Biochemist: The target is an acyl-CoA thioesterase from Actinomycetota, and the binder is a nanobody. The site is awkward: strand residues such as Val7, Ala9, Ile71 and Ala73 are greasy, but Arg8 and the acidic Glu11, Glu38 and Glu42 lie close by. A binder has to cover the grease without leaving charges badly matched. Residues are numbered sequentially along each chain.
Target sequence: MDGYRLVRAQEVEFRDLDGLGHVNNAVYLNYLENAKVEYFREVVGAGSLETLGIVADVKIAFRSPAFFGEILAIGIRVGEVGTKSLRFDFEVRGPDERLIAEGSSVHVAFDYETREPVAVPGEWRRRIEAYEAESLATT
Starting nanobody: QVQLVESGGGLVQAGGSLRLSCAASGSNFSALSFGWYRQAPGKQRELVAAIQRDGRAVYADSVKGRFTLSRDNAKNTVYLQMNSLKPEDTAVYYCNVFGQPQYWGQGTQVTVSS

A model of the two together, with the target as the first chain:
């Protein structure tokens, strides 16, 4: 998974399938949500999805199907930190490395008490930018 | 750049057990996810199980309920406990970084006799 430091292993479960025996396209949104939570916990240290704010946009290209019993590799990263938003990029690959899905998701930082968008905290920006710039190689 | 060495393979009768070890050297073990793979003669290498940095493990259907994957961050080691072994489990077993595999080592041979 070139360009992705965080890669989540996702088992395809029977309940994930549509009537044709493939992973239901909507289920990829659930896989993505789990990966975003893991990213935020690992990179920022916050423990809940509510700190990610509101999803403003999701784009997914479906390149090939996934099947029951497969272990999928889900790469996730932040490709852009805006003033009030984050863009996650993602890629889903099968155990044979075939490209299953790819795309992006834009989140707007949000204060649920005031019900308003807020600036991405400076500490989040610093941690995300350091994480995405850092090599996986040992120093 | 993590270096991985597999050990613990051997000959076992069907129904028996083995525990494989994957010792890592280099830094950043706790930040990595790992996979165990196997390759039987004339077959492609296949992912058998993967373990995330938080210890959550996933398994291929062919080994569910029989294999258990765990990690010890203090020892920089990943373990694959293989129970109820079948002749079909005969293969060379490899460990690697999940999602961004490194060099494939020699692996460790597991042979299950009937």
């Amino acid at each position: 998974m070139d360009g992705y430091r965080l890669v989540r292993a996702q088992e395809v479960e029977f309940r994930d399938l549509d009537g044709l025996g493939h992973v239901n396209n909507a289920v990829y949104l659930n896989y993505l949500e789990n990966a975003k939570v893991e990213y935020f916990r690992e990179v920022v240290g916050a423990g809940s999805l509510e700190t990610l704010g509101i999803v403003a946009d999701v784009k997914i290209a479906f390149r090939s199907p996934a099947f029951f019993g497969e272990i999928l590799a889900i790469g996730i990263r932040v490709g852009e930190v805006g003033t009030k938003s984050l863009r996650f990029d993602f890629e889903v690959r099968g155990p044979d490395e075939r490209l299953i899905a790819e795309g992006s998701s834009v989140h707007v930082a949000f204060d649920y008490e005031t019900r308003e968008p807020v600036a991405v905290p400076g500490e989040w920006r610093r941690r995300i930018e350091a994480y995405e710039a850092e090599s996986l190689a040992t120093t | 750049q993590v270096q991985l060495v597999e050990s613990g393979g051997g000959l076992v009768q069907a129904g028996g057990s083995l525990r494989l070890s994957c010792a890592a050297s280099g830094s950043n073990f706790s930040a990595l996810s790992f996979g165990w793979y196997r390759q039987a003669p004339g077959k492609q290498r296949e992912l058998v199980a993967a373990i995330q940095r938080d210890g959550r493990a996933v398994y291929a259907d062919s080994v569910k309920g029989r294999f258990t994957l765990s990690r010890d961050n203090a020892k920089n080691t990943v373990y694959l406990q293989m129970n109820s072994l079948k002749p079909e489990d005969t293969a060379v077993y490899y460990c690697n970084v999940f999602g961004q595999p490194q060099y494939w080592g020699q692996g460790t041979q597991v042979t299950v006799s009937s």
How firm is the evidence?

Structural biologist: It is all modelled. Structures and binding outcomes alike are computed, and none has been measured. Each candidate is compared with the reference, meaning the best design so far.

Biochemist: Begin with CDR3, where the binder's Phe98 packs on the target's Val7, Ala9 and Ala73. What does the edit phenylalanine 98 to glutamine do?

Structural biologist: The candidate ranks far worse, so the reference stays as it is. The model no longer settles on a trustworthy binding arrangement, so Gln98 has no contacts worth reading. Probably a polar amide is a poor substitute for an aromatic ring against such a greasy patch.

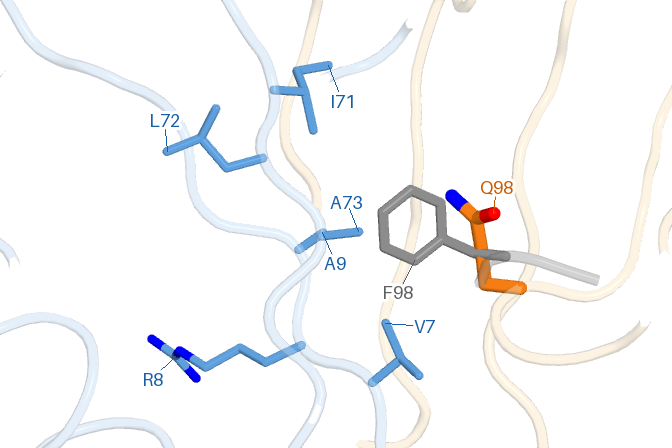
Phenylalanine 98 to glutamine, with the old side chain in gray, the new one in orange and target residues, including Val7, Ala9 and Ala73, in blue; the variant is laid onto the earlier pose. In every panel, a dashed line is a polar contact in that particular model; only those that persist from model to model count as bonds in the text.

Biochemist: Next is the binder's Tyr59, at the end of CDR2, which makes only marginal contact with the target's Glu11 and Ile71. The edit is tyrosine 59 to arginine.

Structural biologist: It ranks about level with the reference and isn't carried forward. Arg59 touches the same two residues just as lightly. A positive charge near Glu11 might have been expected to help, but no salt bridge appears.

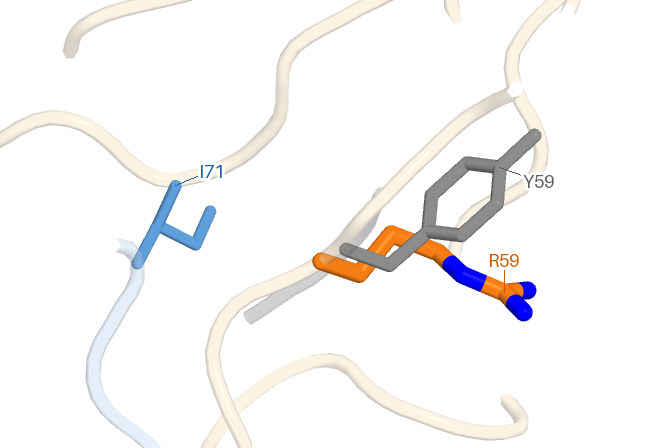
Tyrosine 59 to arginine, shown beside the target's Ile71.

Biochemist: Also in CDR2, the binder's Gln52 packs on the target's Ala9. What about glutamine 52 to asparagine?

Structural biologist: This candidate ranks better and becomes the reference. Asn52 packs on Arg8 and Ala9, and its side chain hydrogen-bonds to the backbone of Ala9. Elsewhere, Ser33 gains a hydrogen bond to the backbone of Val7 and Phe98 reaches Arg8 and Ile71, while Arg56 gives up its bond to Ala9's backbone. The shorter amide seems to suit this spot, keeping its polarity in less space.

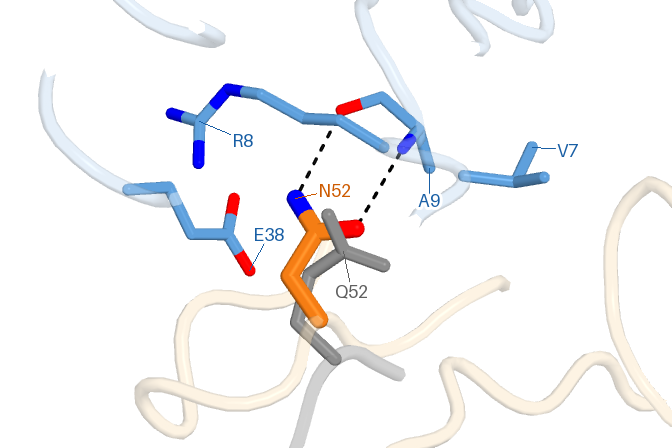
Glutamine 52 to asparagine, with the target's Val7, Arg8, Ala9 and Glu38.

Biochemist: Now two edits together: tyrosine 59 to threonine and phenylalanine 98 to proline. Tyr59 still has its light contact with Glu11 and Ile71, whereas Phe98 now covers Val7, Arg8, Ala9, Ile71, Leu72 and Ala73.

Structural biologist: The pair is a far poorer predicted binder, and the reference stands. No reliable pose emerges for either new residue. The loss can't be strictly divided between them, though proline does lack the aromatic ring that filled the greasy patch.

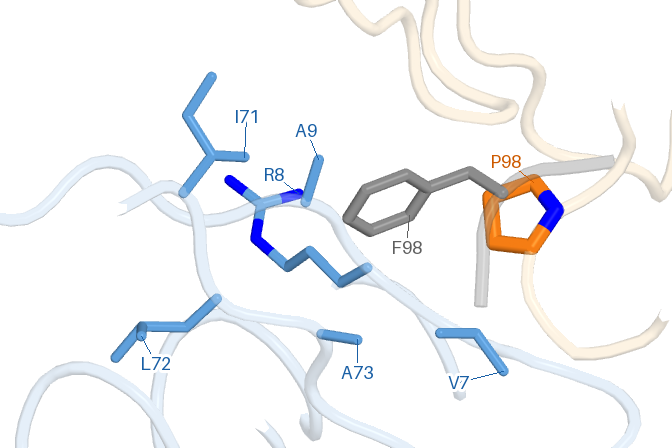
Phenylalanine 98 to proline, laid onto the earlier pose, with the target's Val7, Arg8, Ala9, Ile71, Leu72 and Ala73.

Biochemist: Another pair, in CDR1: asparagine 28 to threonine and serine 33 to alanine. Asn28 just grazes the target's Arg5, and Ser33 hydrogen-bonds to the backbone of Val7.

Structural biologist: The candidate ranks better, so both edits are carried forward. The contacts don't explain why. Thr28 has no lasting contact, Ala33 only skims Val7, and the hydrogen bond is gone. Asn52 also loses its packing on Arg8, and Gln100 its packing on Met1. Neither edit can be credited alone.

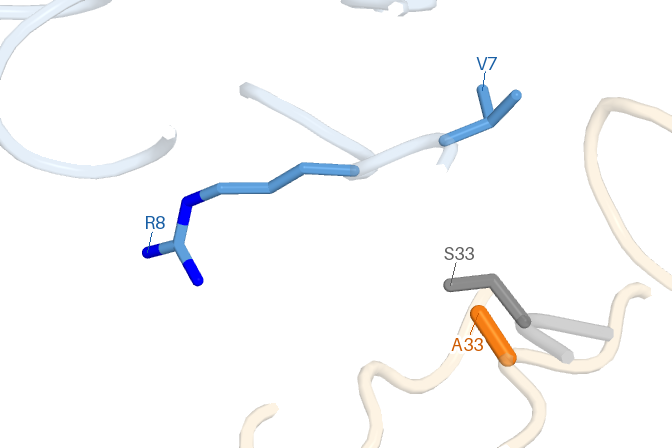
Serine 33 to alanine, with the target's Val7 and Arg8.

Biochemist: Back in CDR2, asparagine 52 to leucine comes with arginine 53 to glutamine. Asn52 packs on Ala9 and bonds to its backbone. Arg53 packs on Leu6, Glu38 and Glu42, forms a salt bridge with Glu38 and bonds to the backbone of Val7.

Structural biologist: Together they rank far worse, and the reference is unchanged. The predicted complex loses any dependable pose. Leucine can't make asparagine's hydrogen bond and glutamine can't make arginine's salt bridge, so either loss may contribute, but the pair doesn't show which matters.

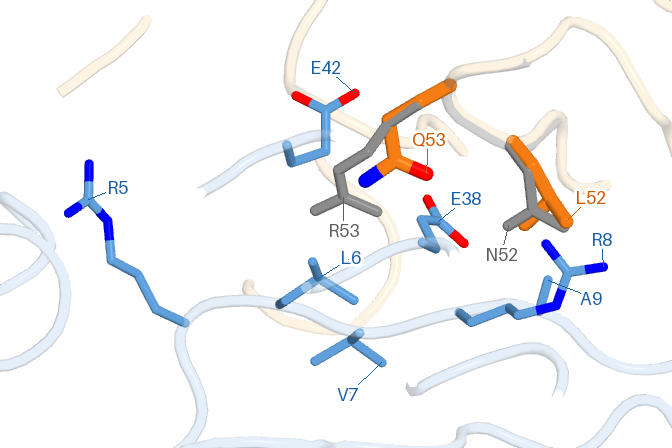
Asparagine 52 to leucine and arginine 53 to glutamine, laid onto the earlier pose, with target residues including Arg8, Ala9, Glu38 and Glu42.

Biochemist: The binder's Val58, in CDR2, packs on the target's Glu11 and Ile71. Suppose valine 58 goes to alanine?

Structural biologist: That small trim gives a far poorer predicted binder, and valine stays. Ala58 has no pose that can be trusted. The likely reason is size: alanine offers less greasy surface to Ile71.

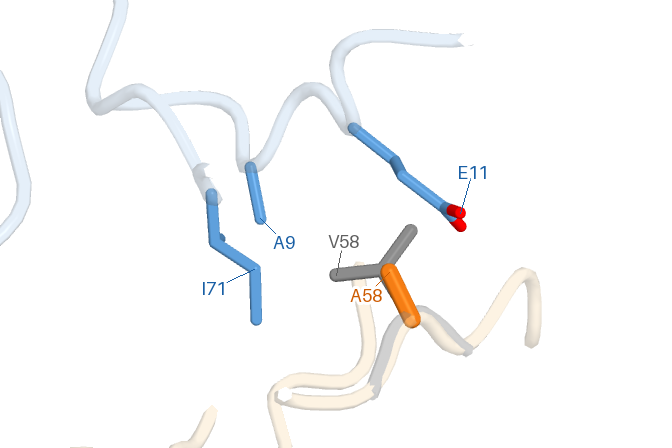
Valine 58 to alanine, laid onto the earlier pose, with the target's Ala9, Glu11 and Ile71.

Biochemist: Arg53 again, this time alone: arginine 53 to serine. The old residue still has its packing, its bond to Val7's backbone and its salt bridge with Glu38.

Structural biologist: This one ranks better and is the new reference. Ser53 hydrogen-bonds to Glu38 and Glu42, bonds to Glu38 through its own backbone as well, and packs on Glu42. Nearby, Asn52 packs on Arg8 again and Asp54 forms a salt bridge with Arg8. A small polar residue may satisfy the two acids while letting its neighbors settle closer.

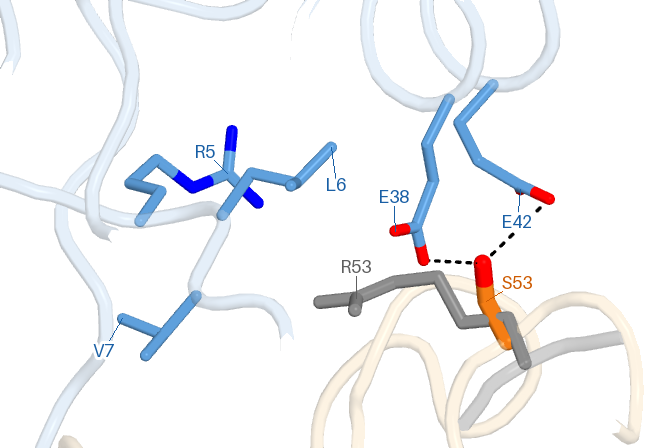
Arginine 53 to serine, with the target's Leu6, Val7, Glu38 and Glu42.

Biochemist: In CDR3, the binder's Gln102 only brushes the target's Leu136 and Ala137. The edit is glutamine 102 to arginine.

Structural biologist: There is no real change in rank, and the reference keeps glutamine. Arg102 finds no stable partner. With so little contact at the outset, there was probably little to lose.

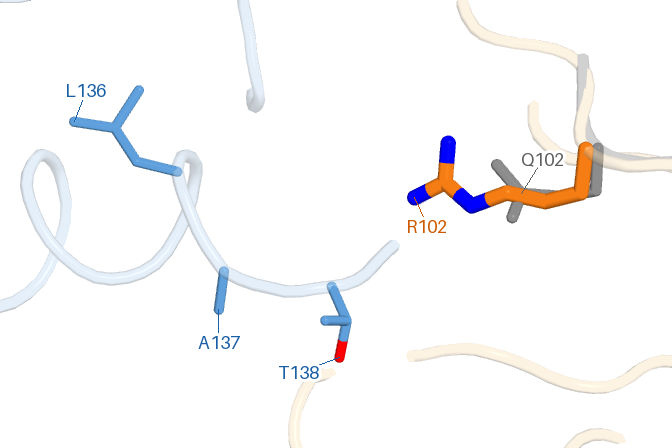
Glutamine 102 to arginine, with the target's Leu136, Ala137 and Thr138.

Biochemist: The binder's Arg56, in CDR2, sits close to the target's Arg8, like charge facing like. Consider arginine 56 to aspartate.

Structural biologist: On paper the opposite charge looks attractive, yet the candidate ranks far worse and is dropped. The whole pose shifts, and Asp56 ends up without a lasting target contact. The contacts don't say why.

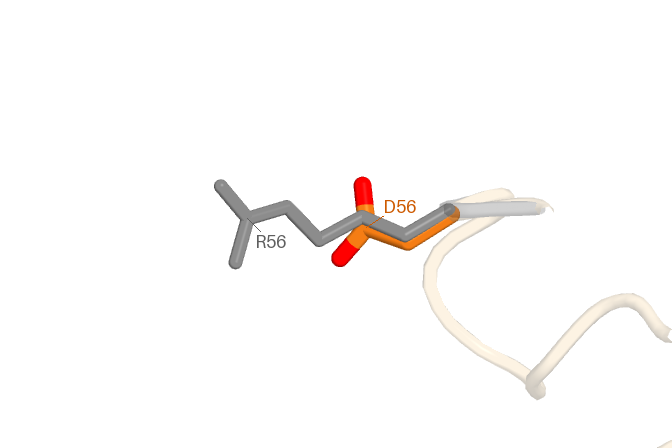
Arginine 56 to aspartate, with the old binder laid onto the new pose and no target residue close enough to be drawn.

Biochemist: In CDR3, the binder's Gln100 bonds to the backbone of the target's Tyr4 and packs on Val7 and Leu136. What follows from glutamine 100 to histidine?

Structural biologist: It ranks on a par with the reference, which is retained. His100 keeps the bond to Tyr4's backbone but packs on Met1 instead of Val7 and Leu136. One set of modest contacts appears to stand in for another.

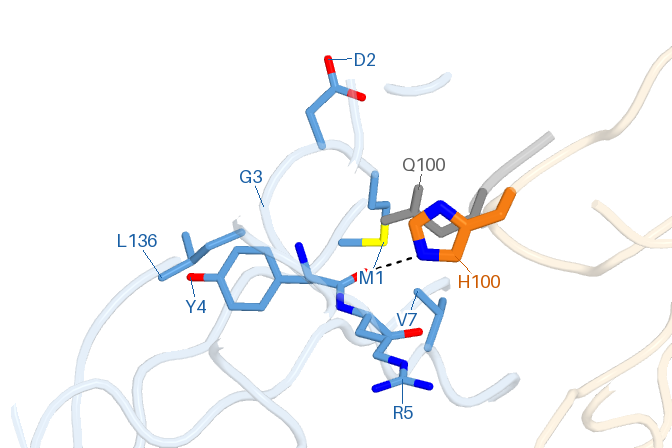
Glutamine 100 to histidine, with target residues including Met1, Tyr4, Val7 and Leu136.

Biochemist: Arg56 once more, still near Arg8, but now arginine 56 to serine.

Structural biologist: The predicted ranking hardly moves, and arginine stays. Ser56 lightly touches Arg8. Removing the like charge brings no visible gain, so that closeness is probably not costing much.

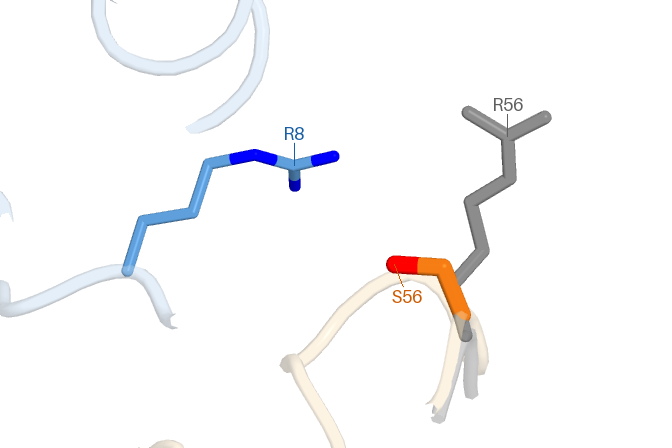
Arginine 56 to serine, beside the target's Arg8.

Biochemist: Phe98 still spans Val7, Arg8, Ala9, Ile71, Leu72 and Ala73. Would a greasy residue without a ring do, as in phenylalanine 98 to isoleucine?

Structural biologist: It is a far poorer predicted binder, so phenylalanine remains. Ile98 manages only faint contact with Val7 and Ala73. Greasiness alone seems insufficient; the broad aromatic ring likely matters too.

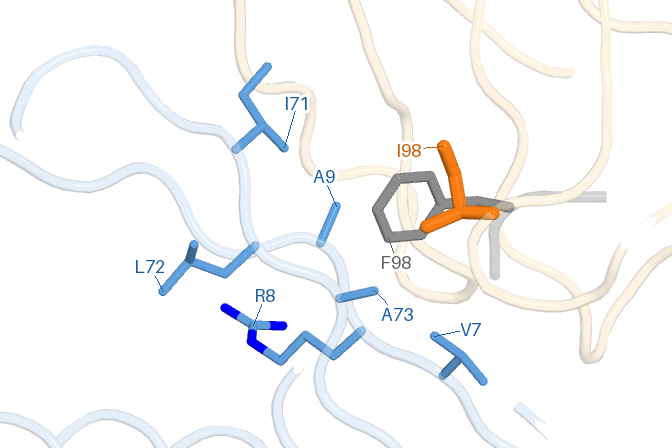
Phenylalanine 98 to isoleucine, with the target's Val7, Arg8, Ala9, Ile71, Leu72 and Ala73.

Biochemist: Ala33, in CDR1, just skims Val7. The edit alanine 33 to leucine offers more greasy surface.

Structural biologist: Leu33 does pack on Val7, Arg8 and Ala9, yet the candidate ranks far worse and isn't kept. Ser53 loses its backbone bond to Glu38 and its bond to Glu42, and Phe98 no longer packs on Arg8. The larger side chain probably crowds out better contacts.

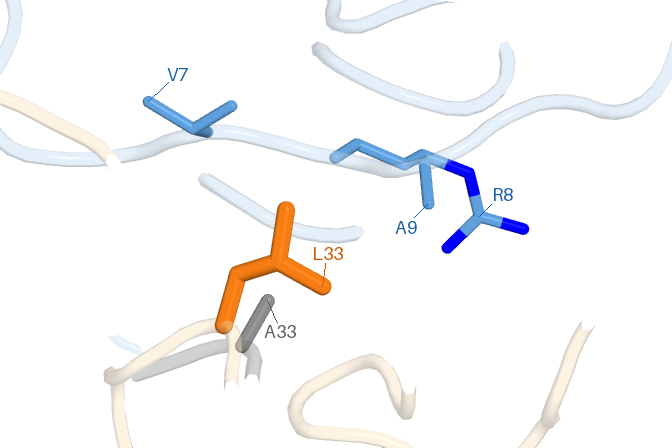
Alanine 33 to leucine, with the target's Val7, Arg8 and Ala9.

Biochemist: Finally, a CDR3 pair: glutamine 100 to methionine with tyrosine 103 to threonine. Gln100 has its bond to Tyr4's backbone and its packing on Val7 and Leu136; Tyr103 packs on Thr139.

Structural biologist: The pair ranks much the same as the reference, so neither edit is adopted. Met100 packs on Arg5 and Val7, while Thr103 holds no steady contact. New greasy packing may offset what is lost, but the two effects can't be separated.

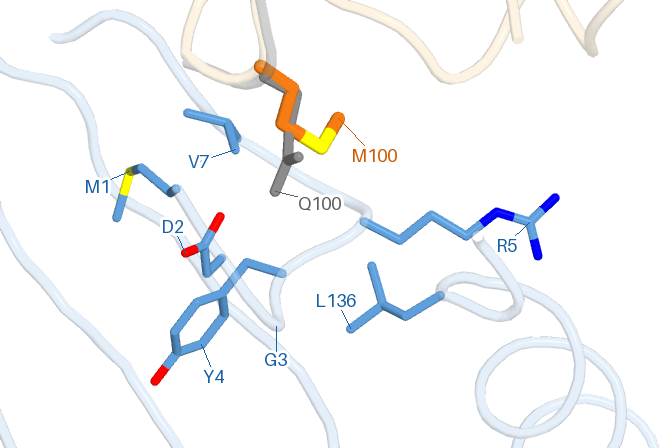
Glutamine 100 to methionine, with target residues including Met1, Tyr4, Arg5, Val7 and Leu136.

Biochemist: Which design comes out on top?

Structural biologist: The one carrying asparagine 52, threonine 28, alanine 33 and serine 53. It ranks far better than the start, with a confidently predicted interface.
Final nanobody: QVQLVESGGGLVQAGGSLRLSCAASGSTFSALAFGWYRQAPGKQRELVAAINSDGRAVYADSVKGRFTLSRDNAKNTVYLQMNSLKPEDTAVYYCNVFGQPQYWGQGTQVTVSS

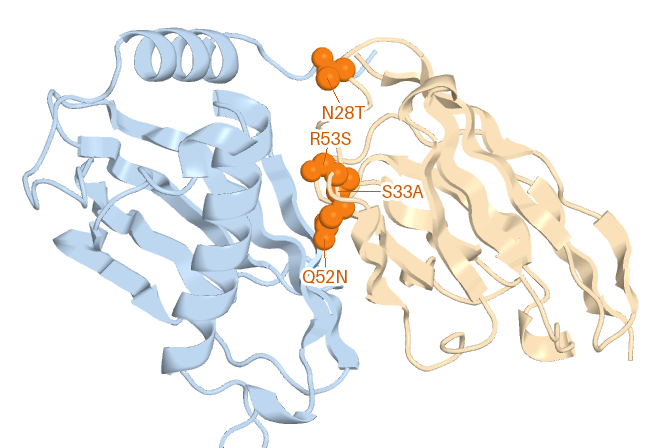
The whole final complex, with the target in pale blue, the binder in pale orange and the side chains that differ from the start as orange spheres.

Biochemist: So what does this target want from a binder?

Structural biologist: The predictions favor a phenylalanine at 98, over the greasy strands; glutamine, isoleucine and, in a pair, proline all fare far worse. They favor valine over alanine at 58, against Ile71. At 52, a short amide beside Ala9 beats the longer one, and leucine fails in a pair. At 53, serine beats arginine near Glu38 and Glu42, while glutamine is tested only alongside that leucine.

Biochemist: And what should be avoided?

Structural biologist: Bulk at 33, where alanine is accepted and leucine is not, and aspartate at 56, where arginine and serine rank alike. Positions 59, 100 and 102 look more forgiving: arginine is tolerated at 59 and 102, and histidine at 100. Methionine 100 and threonine 103 are tolerated together. Threonine 28 arrived with alanine 33, so its own value remains unknown.